Researcher: The target is mitochondrial glutaredoxin-2: MASAARQLVKELITKNKVMVFSKSYCPFCMQAKSVLRQAGVQDMGVMELEQRSDGNTIQSIVKEMTGNSTVPSVFIDHKFVGGSSDVQDKFDSGELSRLLQQLGIVKQDA

The starting nanobody, numbered sequentially along its chain, is: QVQLQESGGGLVQAGGSLRLSCAVSGISFIESTLYWYRQAPGKQRELVAIIYVDGSTAYADSAKGRFTISRDNTKNTVYLQMDNLKPEDTAVYYCNAQHGSGDYWGQGTQVTVSS

Here is the predicted structure of the unmutated complex.
Amino acid sequence: MASAARQLVKELITKNKVMVFSKSYCPFCMQAKSVLRQAGVQDMGVMELEQRSDGNTIQSIVKEMTGNSTVPSVFIDHKFVGGSSDVQDKFDSGELSRLLQQLGIVKQDA
Amino acid sequence: QVQLQESGGGLVQAGGSLRLSCAVSGISFIESTLYWYRQAPGKQRELVAIIYVDGSTAYADSAKGRFTISRDNTKNTVYLQMDNLKPEDTAVYYCNAQHGSGDYWGQGTQVTVSS
Repeated sequence: MASAARQLVKELITKNKVMVFSKSYCPFCMQAKSVLRQAGVQDMGVMELEQRSDGNTIQSIVKEMTGNSTVPSVFIDHKFVGGSSDVQDKFDSGELSRLLQQLGIVKQDA
Repeated sequence: QVQLQESGGGLVQAGGSLRLSCAVSGISFIESTLYWYRQAPGKQRELVAIIYVDGSTAYADSAKGRFTISRDNTKNTVYLQMDNLKPEDTAVYYCNAQHGSGDYWGQGTQVTVSS
């Protein structure tokens, strides 16, 4: 069970250029997804942990991999970026838009 | 200064094998997540493989079953073993390390697979 959940987490991170481990009722998760969409991400992988029977196991695996025990956990270009505040900080500084453009995830700003 | 030095690229015939190496200095290797990416002419850079701090691995679909990522923490080196190479594997292969908030890239090594 833990082995299968670990494989799923790794597959989601490798399959998606932007991946969010989320809980649908969490305001910070809603904020992070909104900021990513505002920055131009259209093709976002999302897993709503509370809607799965193995959600707690998956969250524990993400904690082992990243050190982040809360939601959201955000991965961009297969790398852990942080939670909601980290995404917001990158958006506010312009770093998020530059990163997404450099990686070809969004259109270059005009 | 942080340096990532790839080696092991070259020209190989289809069906052959290559082993890429990436020596890392200037950061804590044992605390880093290591990646291999590749970029073929006219294409976007794409993930090939990841190896995490705990030694667990993940692979892009194009690499599964043919490529193996590994790390040697005593030599501060990450490897990519590439078997059964195909012409579509032709690309510049980049080593990448994430340590804390730091994101570090090598200069790349060319892999060319002839038919």

Modeller: All structures here are models, and every effect on binding is a computed estimate that no experiment has tested.

Researcher: The first trial makes Gln98→Asn + Asp103→Asn in the binder's CDR3. How does it fare?

Modeller: It ranks about the same, so the starting design remains the current lead. One edit shortens an amide side chain and the other removes a negative charge, but neither design has a reliable placement on the target, leaving no contacts to compare.

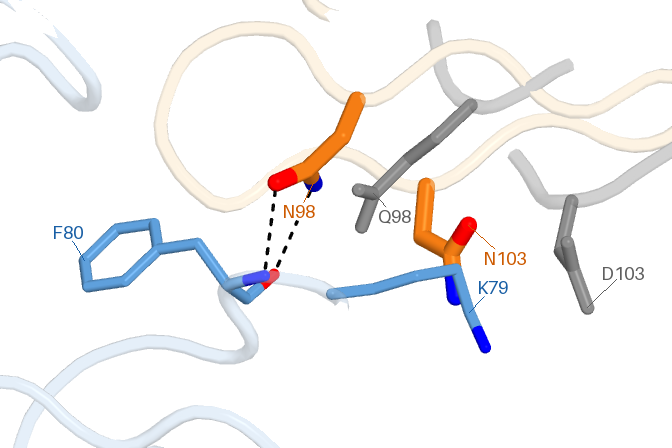
Gln98→Asn + Asp103→Asn, with old side chains in gray, new ones in orange, and the target's Lys79 and Phe80 in blue. Throughout, dashed lines are the polar contacts of just the one model drawn; some don't hold up in repeat predictions, and the text doesn't count them.

Researcher: What about Tyr52→Phe in CDR2?

Modeller: That ranks better and becomes the current lead. The binder now adopts a credible pose, with Phe52 resting against Met65 on a target helix. The edit removes only a hydroxyl, so I infer that this spot prefers a wholly nonpolar ring.

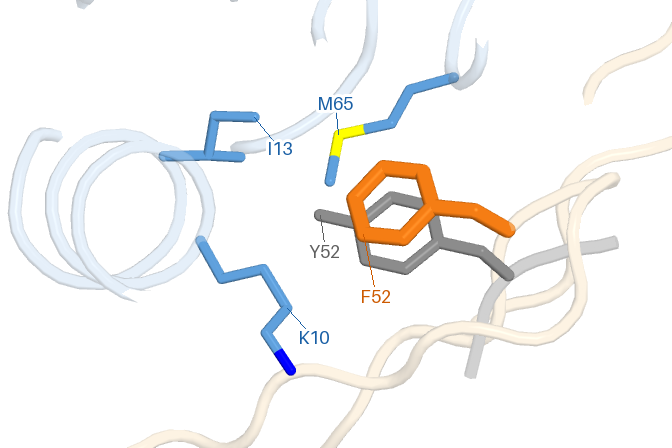
Tyr52→Phe beside the target's Lys10, Ile13 and Met65.

Researcher: And Tyr35→Met in CDR1 + Asp54→Tyr in CDR2?

Modeller: The pair ranks far worse, and the pose becomes uncertain. In the current lead, Tyr35 hydrogen-bonds to the backbone of the target's His78 and leans on its Lys79, while Asp54 forms a salt bridge with its Arg6. Methionine cannot donate that hydrogen bond and tyrosine lacks the charge, so either edit could be responsible.

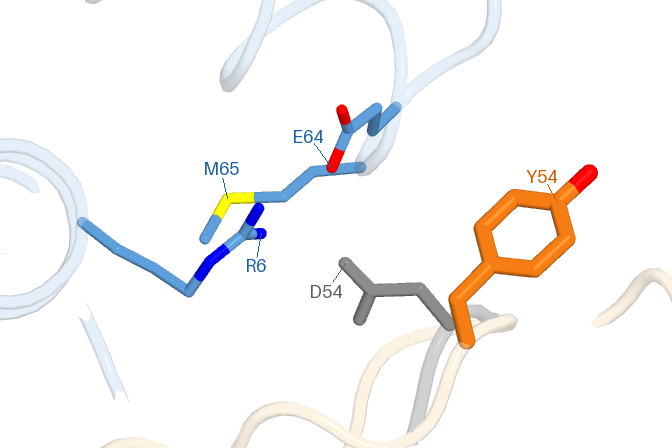
Asp54→Tyr, laid onto the earlier design's pose, with the target's Arg6, Glu64 and Met65.

Researcher: What does Tyr35→Trp do alone?

Modeller: It ranks far lower, with no dependable pose. Tryptophan is still aromatic, but its larger ring system may not fit where tyrosine meets the target's His78 and Lys79.

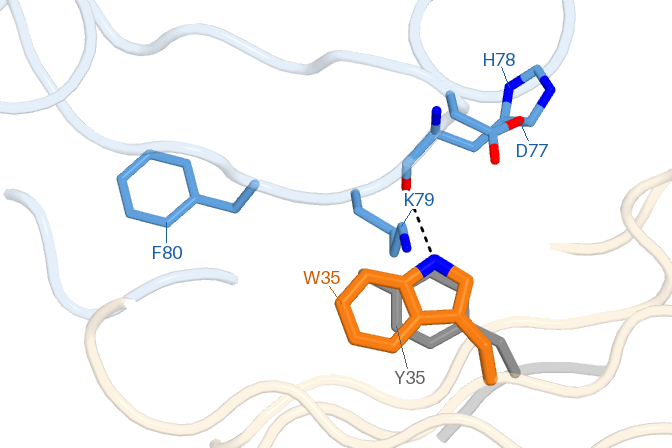
Tyr35→Trp near the target's Asp77, His78, Lys79 and Phe80.

Researcher: How does Phe52→His compare?

Modeller: Far worse in rank, and the binder's placement is unresolved. Histidine keeps a flat ring but is smaller and polar, probably a poor partner for the target's greasy Met65.

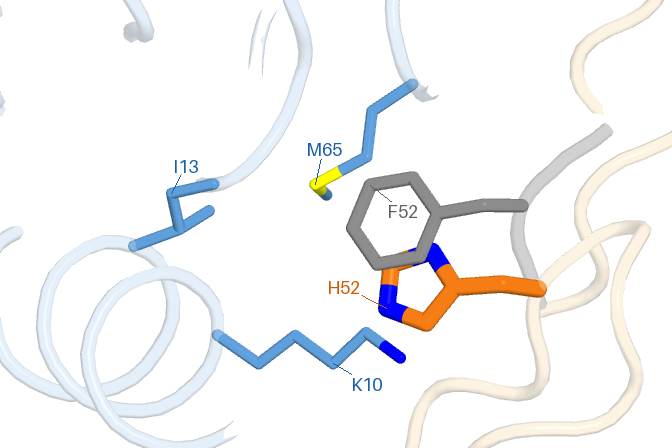
Phe52→His with the target's Lys10, Ile13 and Met65.

Researcher: Next is Tyr35→His + Val53→Ile, in CDR1 and CDR2.

Modeller: This ranks far better and takes over as the current lead. His35 gives up the hydrogen bond to the target's His78 but stays against its Lys79. Where Val53 has no lasting contact, Ile53 nestles against the target's Met65 and Thr66, and its backbone hydrogen-bonds to that of Met65.

Elsewhere, binder Asp54 settles against the target's Glu64 and Met65, and binder Asp61 gains a salt bridge to target Lys15, though binder Asn96 loses its hydrogen bond to target Lys79. CDR2 seems to seat more snugly, but neither edit can be credited alone.

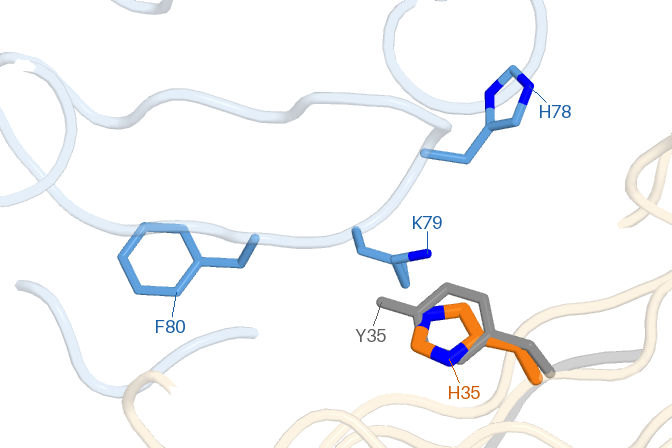
Tyr35→His beside the target's His78, Lys79 and Phe80.

Researcher: What happens with Phe52→Ile?

Modeller: The design ranks far lower and loses its defined pose. In the current lead, Phe52 touches both Ile13 and Met65 of the target. Isoleucine is nonpolar too, which suggests that the ring's size and flat shape also matter.

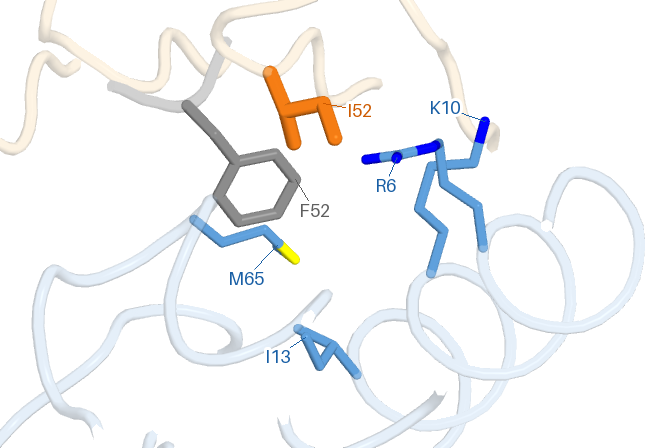
Phe52→Ile among the target's Arg6, Lys10, Ile13 and Met65.

Researcher: And Ile50→Asp + Phe52→Leu, both in CDR2?

Modeller: They rank far worse, without a trustworthy pose. Ile50 only grazes the target's Ile13, Thr14 and His78, but aspartate could be costly to shield from water there. Leucine also removes the ring that meets the target's Ile13 and Met65, so the cause is ambiguous.

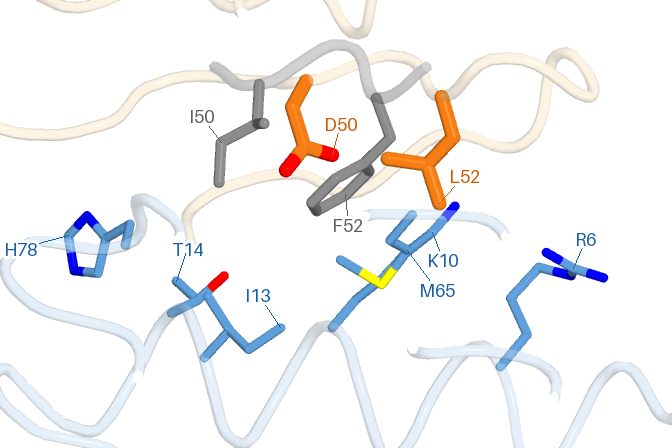
Ile50→Asp + Phe52→Leu with the target's Arg6, Lys10, Ile13, Thr14, Met65 and His78.

Researcher: What does Gln98→Asn + Asp103→Asn do on the current lead?

Modeller: The rank is essentially unchanged, and the edits are not kept. Asn98 presses on the target's Lys79 and Phe80, which Gln98 merely brushes, and hydrogen-bonds to the Phe80 backbone. Binder His35 and Tyr37 gain hydrogen bonds to the target's His78 backbone and Lys79, respectively. However, Asn103 cannot keep aspartate's salt bridge to Lys79, so gains and losses may cancel.

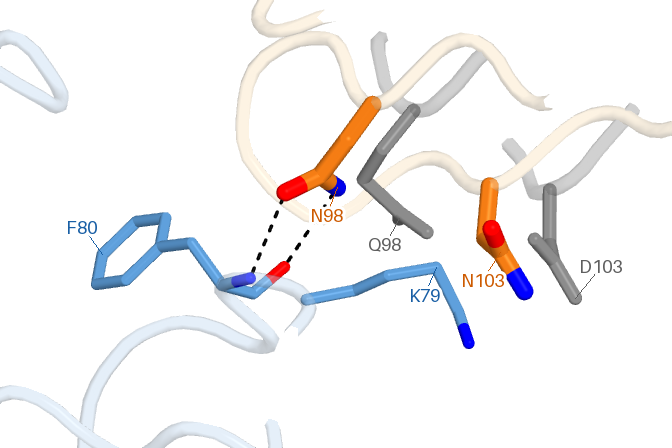
Gln98→Asn + Asp103→Asn next to the target's Lys79 and Phe80.

Researcher: How about Ser56→Gly in CDR2 + Asn96→Phe in CDR3?

Modeller: That combination ranks far lower. Glycine loses serine's light contact with the target's Arg6, Lys10 and Met65, while Phe96 lies more fully against target Lys79 than asparagine does. The backbone hydrogen bond from binder Ile53 to target Met65 disappears. Glycine may loosen CDR2, or the bulky ring may shift the binder.

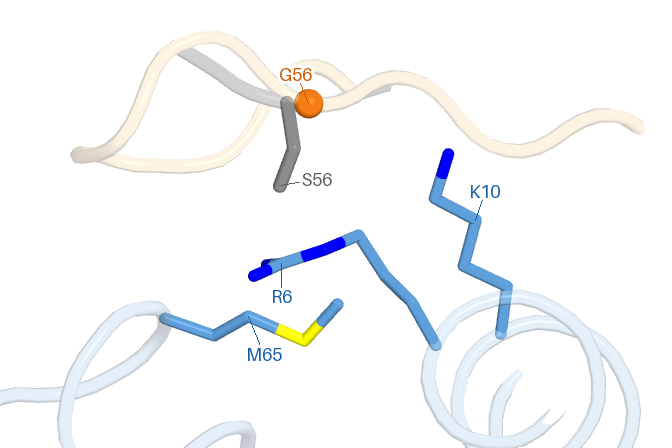
Ser56→Gly near the target's Arg6, Lys10 and Met65.

Researcher: What comes of Phe52→Leu + Asp54→Lys?

Modeller: It ranks far worse, and no clear pose emerges. Lysine might suit the target's Glu64, which lies close to Asp54, but it replaces the salt bridge to target Arg6 with a likely repulsion. The ring at binder position 52 goes too, so the charge reversal cannot be judged separately.

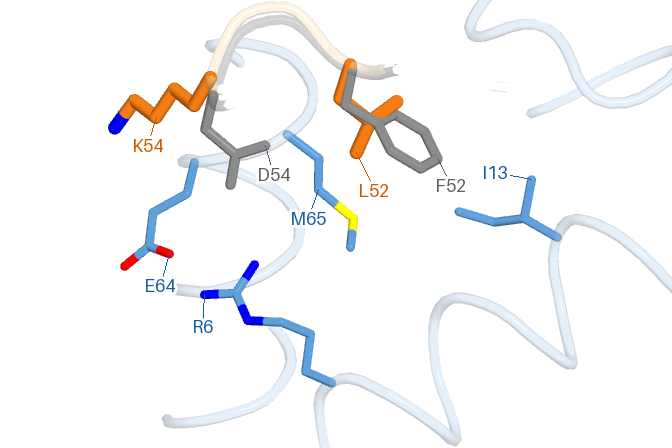
Phe52→Leu + Asp54→Lys, laid onto the earlier design's pose, with the target's Arg6, Ile13, Glu64 and Met65.

Researcher: And Phe52→Tyr + Asp54→Val?

Modeller: These rank far lower, with the pose in doubt. Tyrosine restores the starting hydroxyl by the target's Ile13 and Met65, and valine cannot pair with its Arg6. Both plausibly contribute.

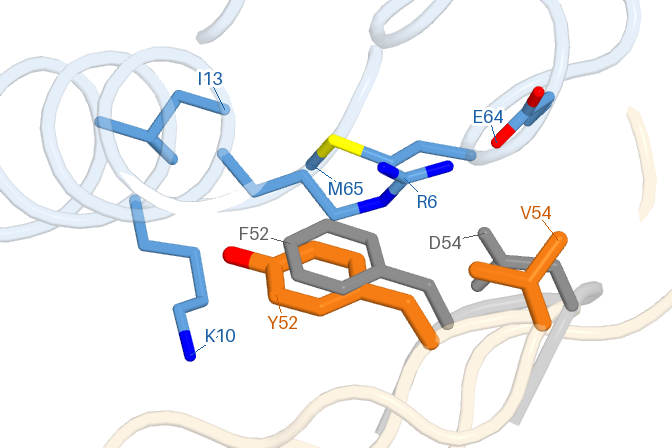
Phe52→Tyr + Asp54→Val with the target's Arg6, Lys10, Ile13, Glu64 and Met65.

Researcher: Where does Phe52→Arg land?

Modeller: It ranks far worse and has no convincing pose. A flexible, charged side chain presumably replaces the ring poorly against the target's Ile13 and Met65, especially with its positive Lys10 nearby.

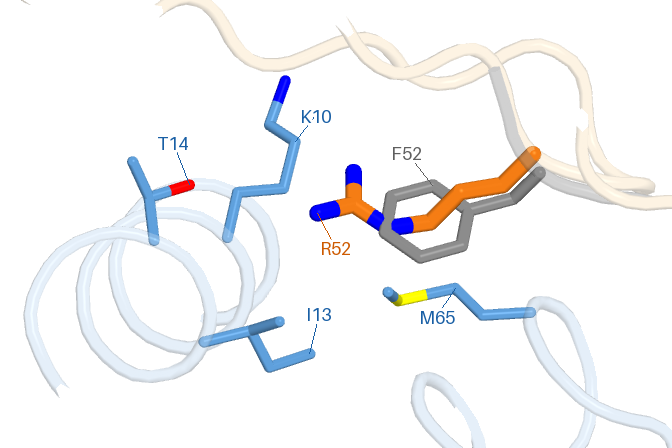
Phe52→Arg beside the target's Lys10, Ile13, Thr14 and Met65.

Researcher: What about Ser56→Glu + Tyr59→Phe in CDR2?

Modeller: They rank level with the current lead, which stays. Glu56 reaches further than serine, lying against the target's Arg6, Lys10 and Met65 and forming salt bridges with Arg6 and Lys10. Phe59, like tyrosine, just skims target Thr14. The added contacts bring no net benefit, perhaps because exposed charges already interact well with water.

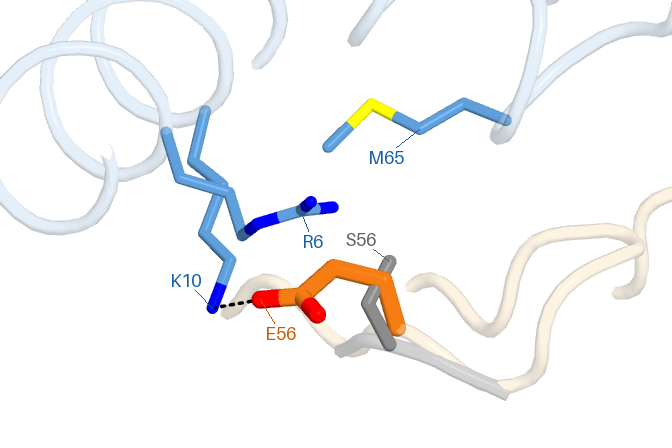
Ser56→Glu with the target's Arg6, Lys10 and Met65.

Researcher: How does Ser101→Arg in CDR3 do?

Modeller: Its rank is much the same, so it is not carried forward. Serine has only faint contact with the target's Lys90, whereas arginine forms salt bridges with its Asp86 and Asp89. Holding a long, flexible side chain in place may cost as much as those pairings return.

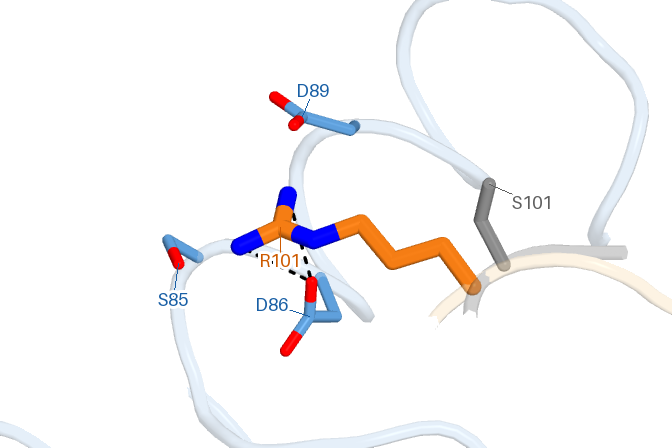
Ser101→Arg near the target's Ser85, Asp86 and Asp89.

Researcher: And Ala58→Glu in CDR2?

Modeller: That one ranks far lower. Alanine sits against the target's Lys10, and glutamate touches both Lys10 and Thr14 without forming a salt bridge. Binder Leu47 loses its packing on Thr14, and binder Asp61 and Lys64 both move away from target Lys15, breaking the Asp61 salt bridge. The larger side chain probably pushes the binder off this helix.

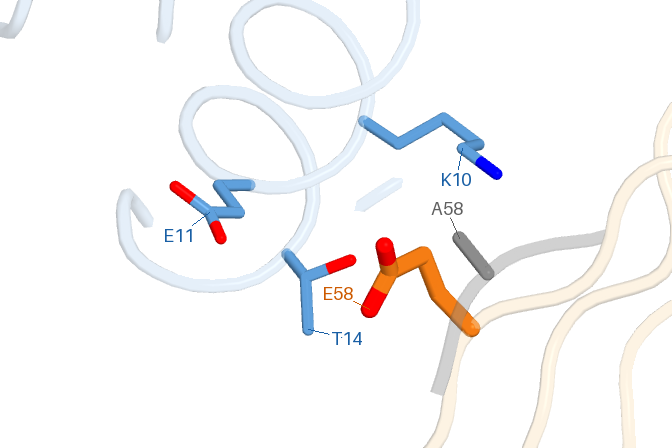
Ala58→Glu beside the target's Lys10, Glu11 and Thr14.

Researcher: What is the result of Tyr59→Phe + Asn96→Phe?

Modeller: It ranks worse. Binder position 59 still only skims the target's Thr14, and Phe96 again increases contact with target Lys79, so the contacts do not explain the drop. Both trials containing Phe96 rank lower, which casts suspicion on it without isolating it.

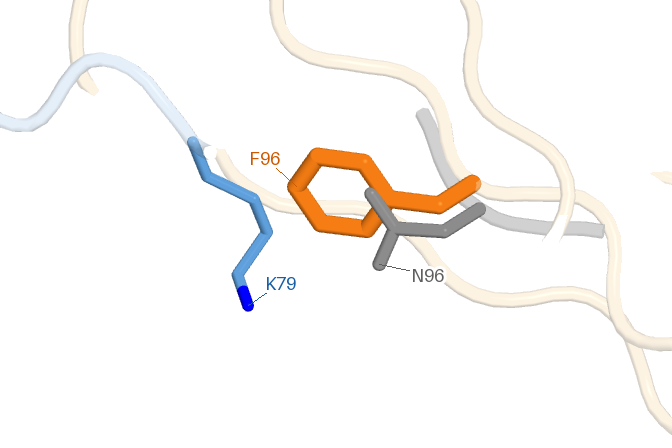
Asn96→Phe next to the target's Lys79.

Researcher: How about Thr33→Ile in CDR1 + His99→Arg in CDR3?

Modeller: The pair ranks higher and becomes the current lead. Thr33 hardly reaches the target's Met65, whereas Ile33 fits against its Thr66 and Phe80. Neither histidine nor arginine at binder position 99 holds a steady target contact. The added nonpolar packing is the likelier explanation, although the edits are only tested together.

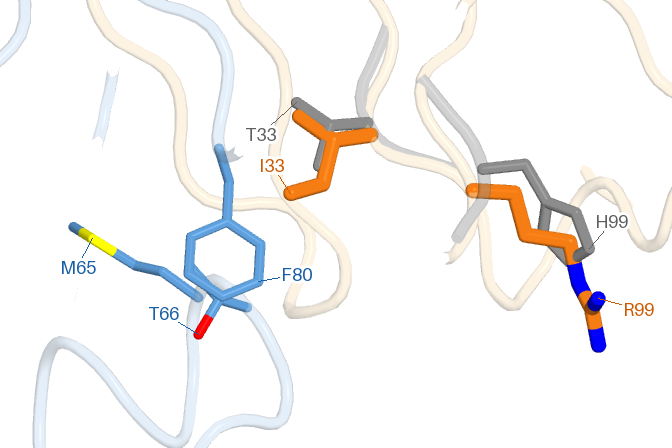
Thr33→Ile + His99→Arg with the target's Met65, Thr66 and Phe80.

Researcher: Which design is best overall?

Modeller: The one carrying Thr33→Ile + Tyr35→His + Tyr52→Phe + Val53→Ile + His99→Arg. It ranks far better than the start and has a confidently predicted interface: QVQLQESGGGLVQAGGSLRLSCAVSGISFIESILHWYRQAPGKQRELVAIIFIDGSTAYADSAKGRFTISRDNTKNTVYLQMDNLKPEDTAVYYCNAQRGSGDYWGQGTQVTVSS

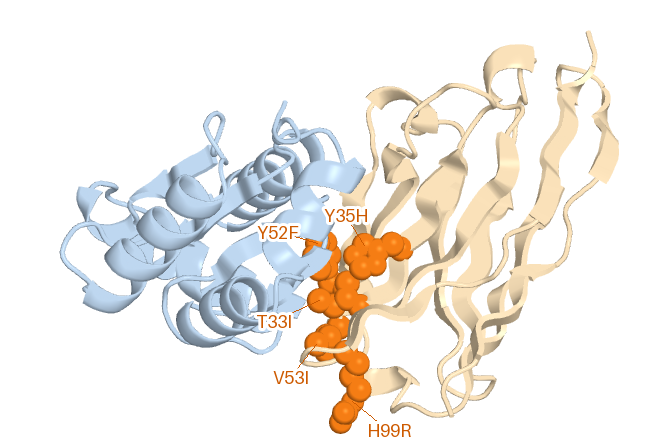
The whole final complex, with the target in pale blue, the binder in pale orange and side chains that differ from the start as orange spheres.

Researcher: So what does this target want from a binder?

Modeller: The predictions favor nonpolar packing on the target's Ile13, Met65, Thr66 and Phe80. Binder position 52 does best with phenylalanine, and isoleucine suits positions 33 and 53, though each arrives with another edit. The backbone of Ile53 also hydrogen-bonds to target Met65.

Around that core, the best model places binder Asp54 against target Arg6, a small Ala58 against Lys10, and a compact His35, along with Asp103, against Lys79. Binder Gln98 hydrogen-bonds to the target's Phe80 backbone. The framework takes part too: Tyr37 and Arg45 engage the target's Asp77, and Leu47 rests on its Thr14 and His78.

In the binder, the predictions argue against polar, charged or aliphatic replacements for Phe52, tryptophan at 35 and glutamate at 58. Less certainly, they disfavor losing Asp54 or placing phenylalanine at 96. Extra salt bridges from positions 56 or 101 bring no predicted gain in these trials, so close fit at the core looks more valuable than added charge pairs around it.